Designing a nanobody against an Actinomadura DUF6406 protein

Our target is a DUF6406 domain-containing protein from Actinomadura, possibly one domain of it: MAVHNVVLQRNMQRQTEYARFMAPHARDTGDPRGPEVTLVTVVNGDENRHVLHRGDRFSVGEETWQVDRAELIGDTDWAVYLNRVA

Our starting nanobody, numbered sequentially along its chain, is: QVQLQESGGGLVQAGGSLRLSCAASGRTSSIYNMGWFRQAPGKEREFVAAVEWRDGVEYNADSVKGRFTISRDNAKNTVSLQMNSLKPEDTAVYYCAASLGNGFLPRDFDYWGQGTQVTVSS

Co-folded model of the target and the binder:
């Protein structure tokens, strides 16, 4: 995989010029796609909440992003891997 | 190989400010993320803030959002951490760190500075 993922972990925020990304929740629901993640994005003060699994796409302003995967780390932490697809 | 040198730690009263700096030398073109971790006595080393080297995108721990600002000086291969509104719980050794790949756990970082003490007194 030559493309580098964007990684969001518990209790951190990614801030770009026009958007903020957070992953405030993730849990194992038994879904074969892997953990369910909650992402929150903020664009121009507008907060959007997304409940997603691996492979799901979501919009951030005019960009389209996709969840590549999510990992639960121990009992309390997680990392969510995202790619911009458009 | 990358070498990291921190500066700027010290003692400050609660509500005060400090600015940490970290200069990178060596094969700096290979850096993926560069930033700061901290470790208080008896606690695990924890992420504070970082920048993506290629694009300058900033990452901050929730615990320091709005109080700490990370910045990169492209010309000098230096990152700085401006720490405002300091609290006693910010007391820790602060380590500069650089990674060759993605991720923000301590094990994801390949190079570490020696650490600089920040002490916030009430």
């Amino acid at each position: 995989m030559a493309v580098h993922n964007v990684v969001l972990q518990r209790n951190m925020q990614r801030q770009t010029e026009y958007a903020r990304f957070m992953a405030p929740h993730a849990r194992d629901t038994g879904d074969p796609r892997g953990p369910e993640v909650t992402l929150v994005t903020v664009v121009n003060g507008d907060e959007n909440r997304h409940v997603l699994h691996r492979g799901d796409r979501f919009s951030v302003g005019e960009e389209t992003w996709q969840v590549d995967r999510a990992e639960l780390i121990g009992d309390t932490d997680w990392a969510v891997y995202l790619n911009r697809v458009a | 190989q990358v070498q990291l040198q921190e500066s700027g730690g010290g003692l400050v009263q609660a509500g005060g400010s400090l600015r940490l700096s970290c200069a990178a030398s060596g094969r700096t073109s290979s850096i993926y993320n560069m930033g700061w971790f901290r470790q208080a006595p008896g606690k695990e080393r924890e992420f504070v803030a970082a920048v993506e080297w290629r694009d300058g995108v900033e990452y901050n721990a929730d615990s320091v959002k709005g109080r700490f600002t990370i910045s990169r000086d492209n010309a000098k291969n230096t990152v700085s951490l401006q720490m405002n509104s300091l609290k006693p719980e910010d007391t820790a050794v602060y380590y500069c760190a650089a990674s060759l790949g993605n991720g923000f756990l301590p094990r994801d970082f390949d190079y570490w500075g020696q650490g600089t003490q920040v002490t916030v007194s009430s």

Nothing here has been tested at the bench; every structure and every effect on binding is a model's prediction.

We begin with Y59F in the binder's CDR2, and predicted affinity drops sharply. The tyrosine lies against the target's R14 and hydrogen-bonds to it. Phenylalanine keeps the ring but lacks the hydroxyl, and the model can no longer place the binder with confidence. Since that hydroxyl is the only difference, we can infer that it helps anchor the complex.

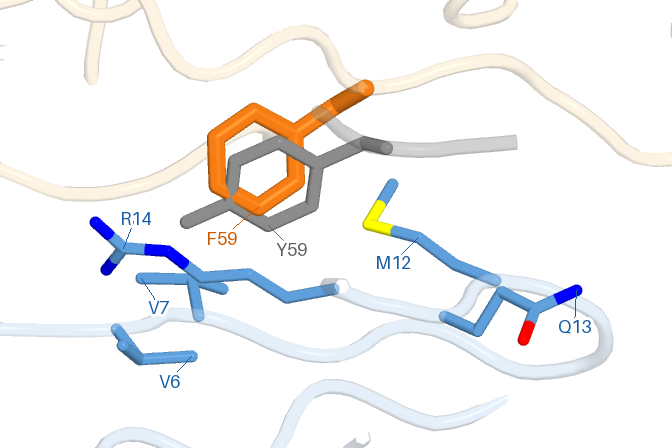
Y59F near target V6, V7, M12, Q13 and R14, with the old side chain gray, the new one orange and target residues blue. These views use one predicted model apiece and draw its polar contacts as dashes; a bond that most other predictions lack is treated as absent in the text.

Back on the starting design, we try G103T/F109I in CDR3, and there is reason to expect much weaker binding. G103 only grazes the target's V7 and Q9, and F109 has no lasting contact. The variant has no reliable docking position. Either replacement might disturb the loop's shape, but we cannot separate them.

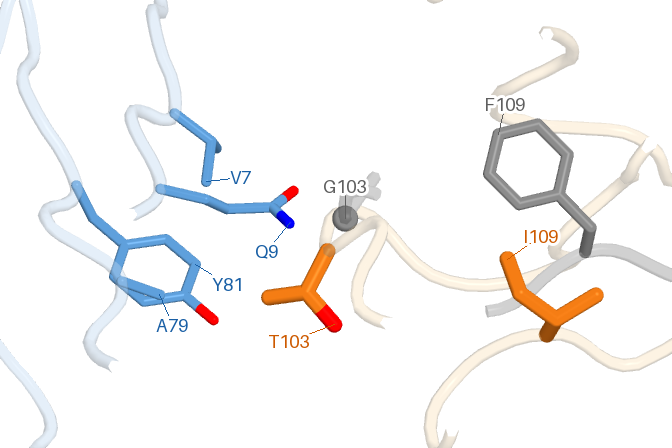
G103T/F109I with target V7, Q9, A79 and Y81.

Next is E58R/L100R, whose predicted affinity comes out ahead of the starting design's. Position 58, in CDR2, makes the same backbone-to-backbone hydrogen bond with target Q15 before and after. Position 100, in CDR3, has no steady contact either way. The added positive charge may help, but the contacts don't explain the gain. We carry both replacements forward.

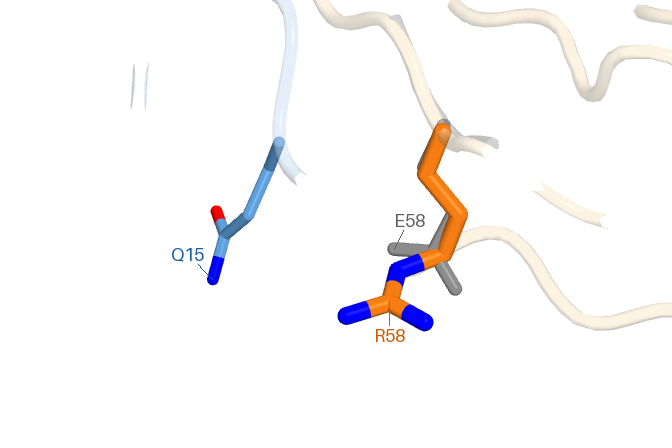
E58R beside target Q15.

On that background, N33L/L105F improves the modelled affinity. Position 33, in CDR1, stays clear of the target. In CDR3, L105 rests on target Q9, while F105 covers both Q9 and I73. Its neighbour F104 gains packing against target V7 and Q9, although the binder's framework residue D62 loses a hydrogen bond to target Q13. A broad ring plausibly suits this patch, but this round cannot divide the credit. Both replacements join the best design so far.

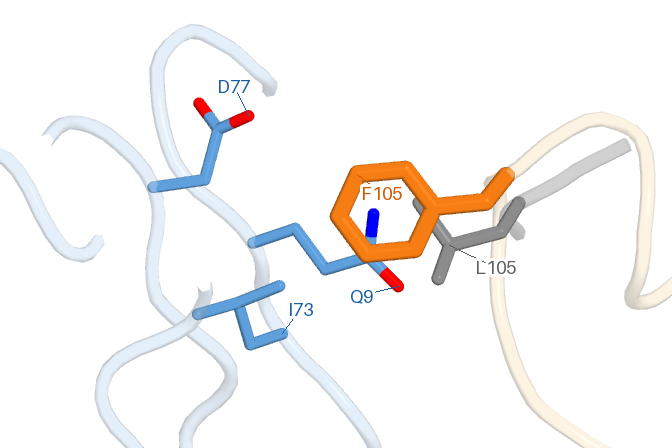
L105F with target Q9, I73 and D77.

With G101I/F104W, again in CDR3, we expect binding to be far weaker. G101 just brushes target V3, whereas F104 sits against V7, Q9 and M12 and hydrogen-bonds to Q9 through its backbone. Once both are enlarged, no dependable complex emerges. Tryptophan may overfill its space, or the loop may need the glycine's flexibility.

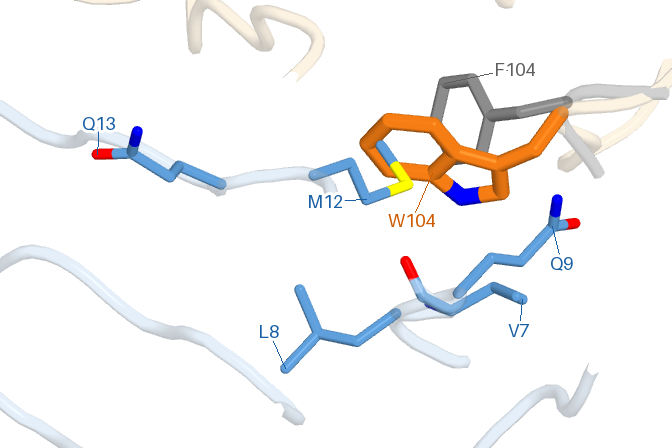
F104W, with the variant laid onto the earlier design's pose, among target V7, L8, Q9, M12 and Q13.

Now take R58P, which falls behind the best design so far in predicted affinity. The backbone bond to target Q15 survives, proline adds packing on that residue, and the binder's Y32 picks up contact with target H4. So extra contact need not mean a better design. Proline removes a positive charge and constrains the backbone, and either could be the cost. We keep arginine.

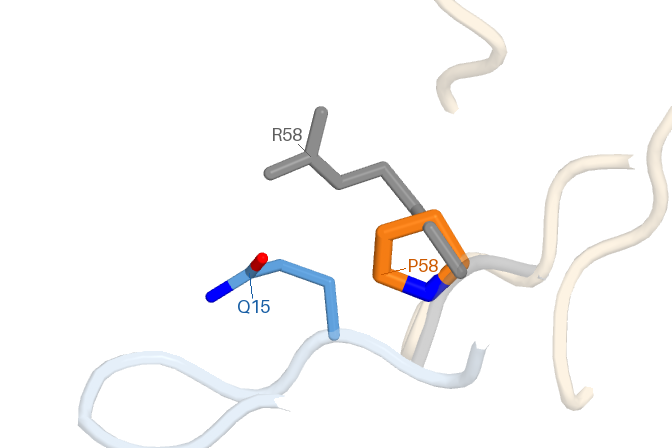
R58P beside target Q15.

After Y32F/V57E, computed affinity is reduced. In CDR1, Y32 rests on target V3 in this comparison, and F32 only skims H4. In CDR2, glutamate lies against target R14 and T16 just as valine does, and the binder's N60 gains a hydrogen bond to target Q13. Notice that an acid beside R14 does not automatically form a salt bridge. We can't assign the loss to either replacement, and keep neither.

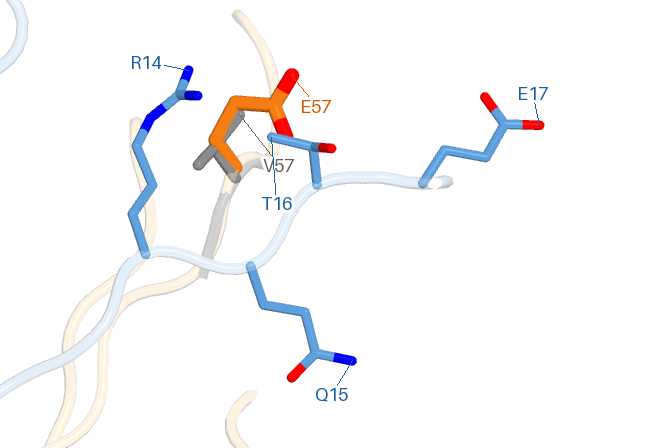
V57E with target R14, Q15, T16 and E17.

Then comes G103R on its own, and there is reason to expect stronger binding. Where glycine hardly meets the target's V7 and Q9, arginine reaches out to form a salt bridge with target E71. The binder's F104 gives up its packing on V7, but the long, positive side chain appears to more than repay that. R103 becomes part of the best design so far.

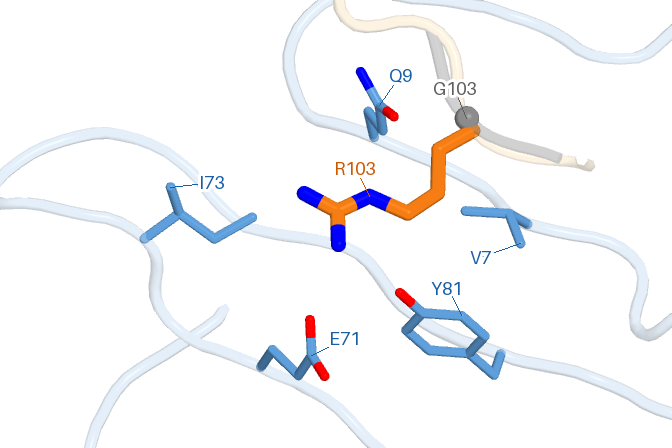
G103R with target V7, Q9, E71, I73 and Y81.

Set against that design, N102D/F105L comes out far behind in modelled affinity. In CDR3, N102 hydrogen-bonds to the backbone of target N5 and lies on V7; aspartate does both and also touches H4. Leucine at 105, however, loses target I73 and scarcely reaches Q9. The lost packing is the visible damage, though the new negative charge may also carry a cost.

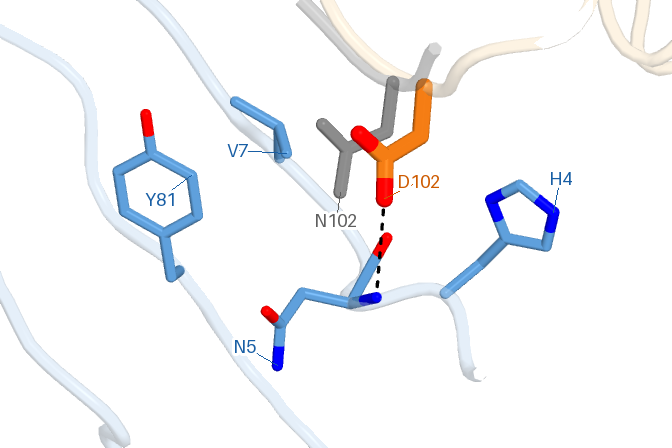
N102D with target H4, N5, V7 and Y81.

With R103Q/F105S, predicted affinity is greatly reduced. Glutamine is polar but uncharged, so the salt bridge to target E71 gives way to glancing contact with V7 and Y81. Serine is too small to cover Q9 and I73 as the ring does. Farther off, the binder's D62 loses a hydrogen bond to the backbone of target M12. Both positions lose their hold, so we can't blame just one.

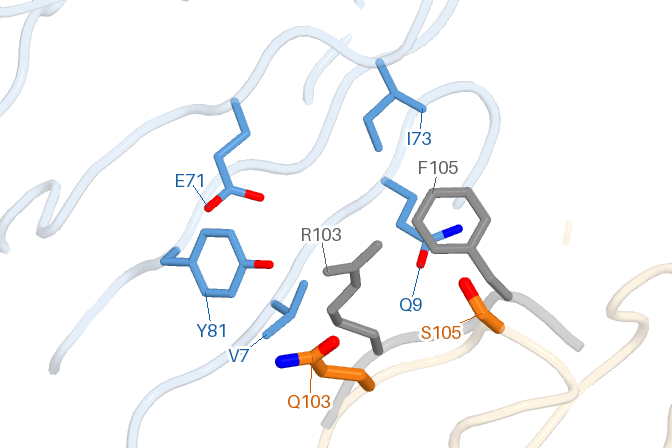
R103Q/F105S with target V7, Q9, E71, I73 and Y81.

At the same positions, R103L/F105T is expected to bind much more weakly than the best design so far. Leucine does settle against target V7 and Y81, but it cannot pair with E71. Threonine makes only faint contact with Q9 and none with I73, and the bond from binder D62 to target M12 goes again. Hydrophobic packing at 103 apparently cannot cover the loss of both the charge and the ring.

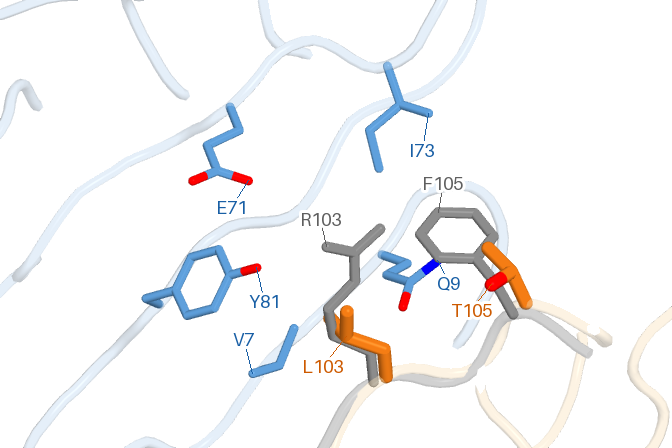
R103L/F105T with target V7, Q9, E71, I73 and Y81.

Now we look at F105L alone, and its predicted affinity comes out behind. Leucine lets go of target I73 and only grazes Q9, and binder D62 loses its bond to the M12 backbone. This isolates position 105: being hydrophobic seems insufficient without the ring's breadth. The drop is also smaller than with N102D/F105L, which suggests that aspartate at 102 is harmful despite keeping its contacts.

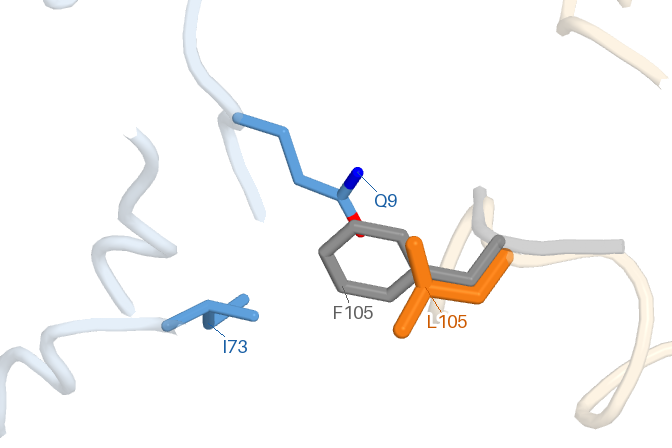
F105L with target Q9 and I73.

After V57S/R103N, modelled affinity falls steeply. Serine stays against target R14 and adds a hydrogen bond to it, but leaves T16. Asparagine trades the E71 salt bridge for a slight touch on Q9. Elsewhere, binder D55 forms a salt bridge with target R14 and binder N60 packs against Q13, while binder Y59 slips off M12. The new interactions around R14 do not appear to offset the losses.

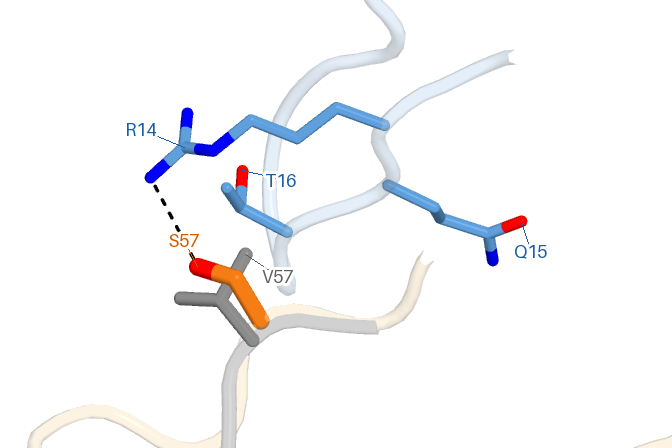
V57S with target R14, Q15 and T16.

For Y32F/V57L, there is reason to expect far weaker binding. Here both tyrosine and phenylalanine at 32 rest on target H4. Leucine at 57, although larger than valine, only skims target R14, Q15 and T16. The binder's N60, D62 and R103 gain packing on target Q13, M12 and Y81 respectively, to no avail. Valine's compact, branched shape may fit better, but we have also removed the Y32 hydroxyl, so the cause stays open.

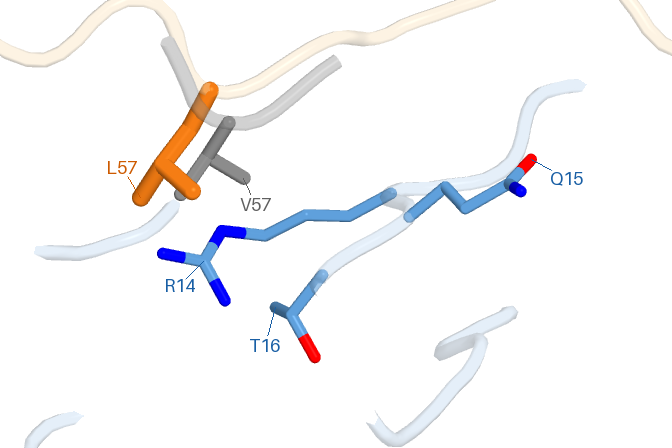
V57L with target R14, Q15 and T16.

Turning to E52Y in CDR2, we find predicted affinity well behind the best design so far. In that design, E52 forms a salt bridge with target R14. Tyrosine instead hydrogen-bonds to the backbone of target V7, and binder Y59 loses its packing on M12. A bulky neutral ring seems a poor exchange for the charge that complements R14.

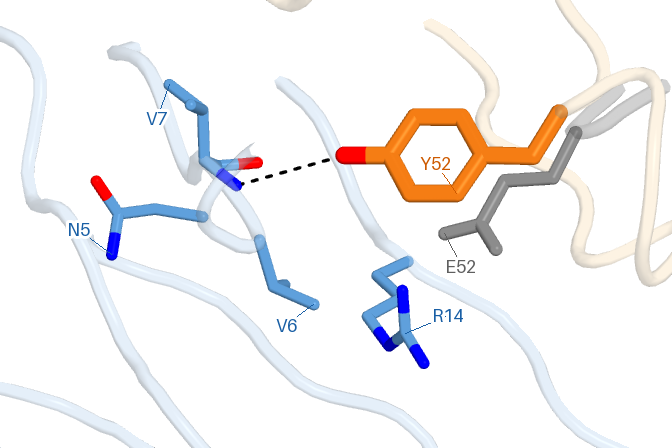
E52Y with target N5, V6, V7 and R14.

With F104Y, computed affinity is lower. Both residues lie against target Q9 and M12 and make the same backbone hydrogen bond to Q9, so the contacts offer no explanation. Perhaps the added hydroxyl gives up water without finding a partner. Phenylalanine stays.

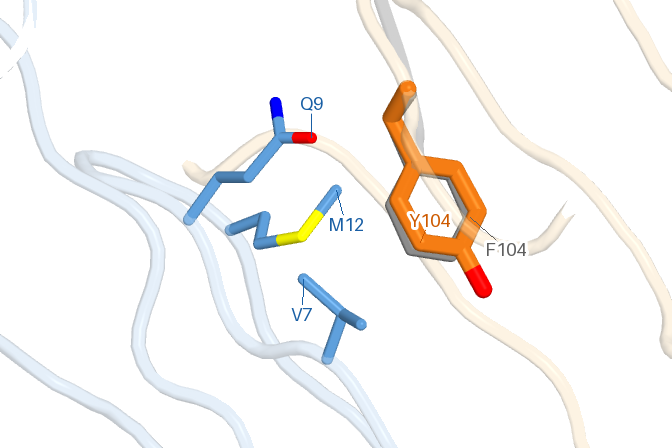
F104Y with target V7, Q9 and M12.

The pair R58E/F105L restores two starting residues, and we expect it to weaken binding greatly. Position 58 keeps its backbone bond to target Q15, and leucine now touches I73 but not Q9. Binder E52 loses its salt bridge to target R14, and binder Y59 and D62 both lose their contacts with M12. The drop exceeds that of F105L alone, suggesting that arginine at 58 helps indirectly, perhaps through the charge balance of CDR2.

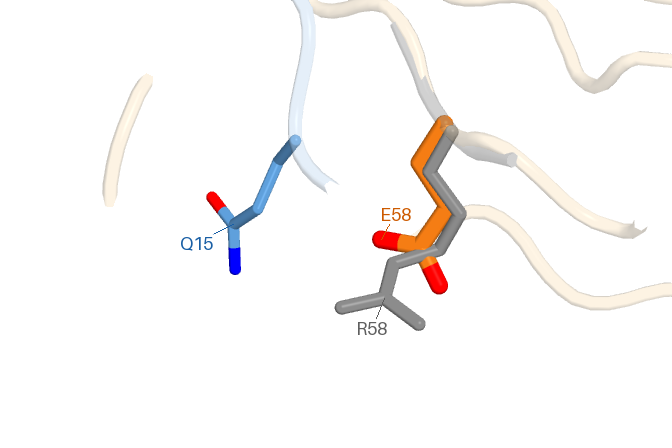
R58E beside target Q15.

In modelled affinity, R103T/F105L comes out far behind. Threonine lies against target V7 and Y81 instead of pairing with E71, and leucine hardly reaches Q9. Binder Y59 and D62 again lose their hold on target M12. This too is worse than F105L alone, which supports a contribution from the arginine at 103.

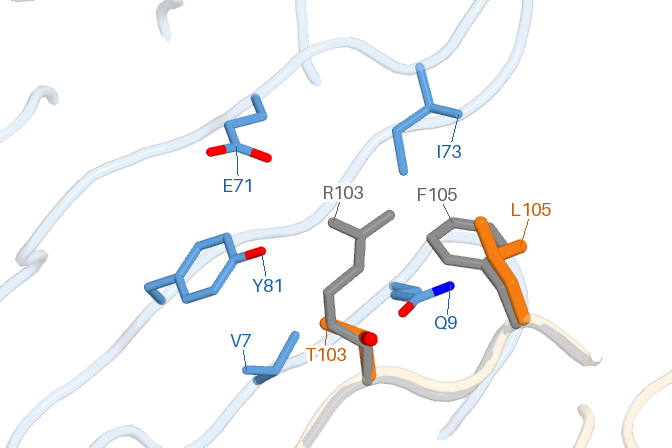
R103T/F105L with target V7, Q9, E71, I73 and Y81.

After F105Y, predicted affinity is essentially unchanged. Tyrosine preserves the packing on target Q9 and I73, and also touches and hydrogen-bonds to D77. That bond may only repay the cost of taking the hydroxyl out of water. The ring seems to be what counts, and we stay with phenylalanine.

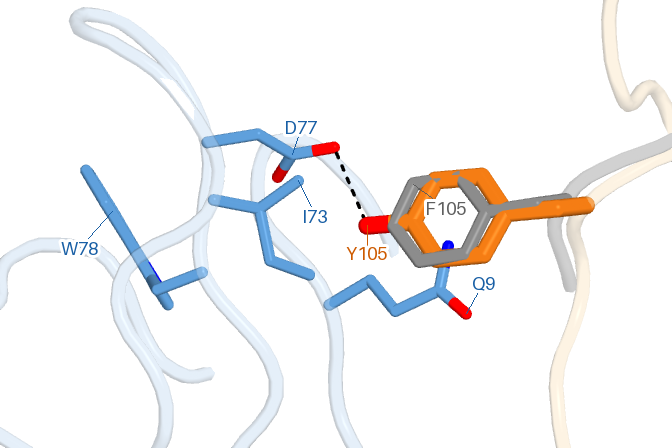
F105Y with target Q9, I73, D77 and W78.

That leaves the design from the G103R round as the best overall. It carries N33L/E58R/L100R/G103R/L105F, has a confidently modelled interface, and is predicted to bind far better than our starting point. Its sequence is: QVQLQESGGGLVQAGGSLRLSCAASGRTSSIYLMGWFRQAPGKEREFVAAVEWRDGVRYNADSVKGRFTISRDNAKNTVSLQMNSLKPEDTAVYYCAASRGNRFFPRDFDYWGQGTQVTVSS

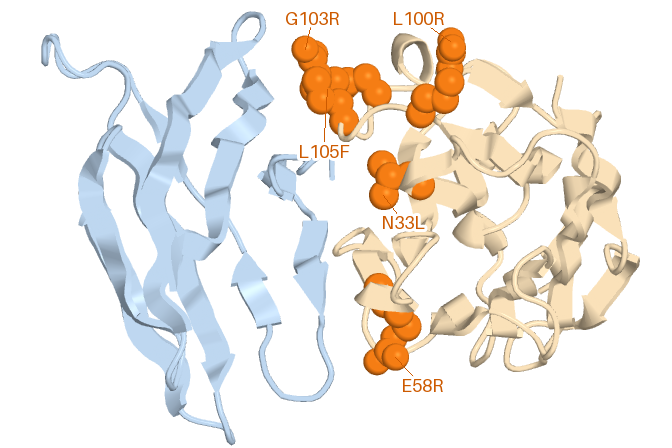
The whole final complex, with the target pale blue, the binder pale orange and the side chains that differ from the start as orange spheres.

So what does this target want? The predictions favor a binder that follows the target's stretch from H4 to T16 with hydrogen bonds involving the backbone. In our design, binder R100 meets H4, N102 meets N5, F104 meets Q9, D62 meets N11 and M12, N60 meets Q13, and R58 meets Q15.

Around target R14, they favor an acid at binder position 52 and a tyrosine, hydroxyl included, at 59. Arginine is preferred at 58, although its contact is through the backbone. Valine at 57 and tyrosine at 32 are the safer choices, with the caveat that neither is ever changed alone.

In CDR3, the predictions favor neutral asparagine at 102, arginine at 103 to reach target E71, phenylalanine at 104 against Q9 and M12, and phenylalanine or tyrosine at 105 to span Q9 and I73. What L33 and R100 contribute individually remains unresolved.

They disfavor giving up either salt bridge, shrinking 105, placing proline or glutamate at 58, adding a hydroxyl at 104, and enlarging 101 and 104 together. And they warn us against trusting a new contact for its own sake, because several variants gain one and are still expected to bind more weakly.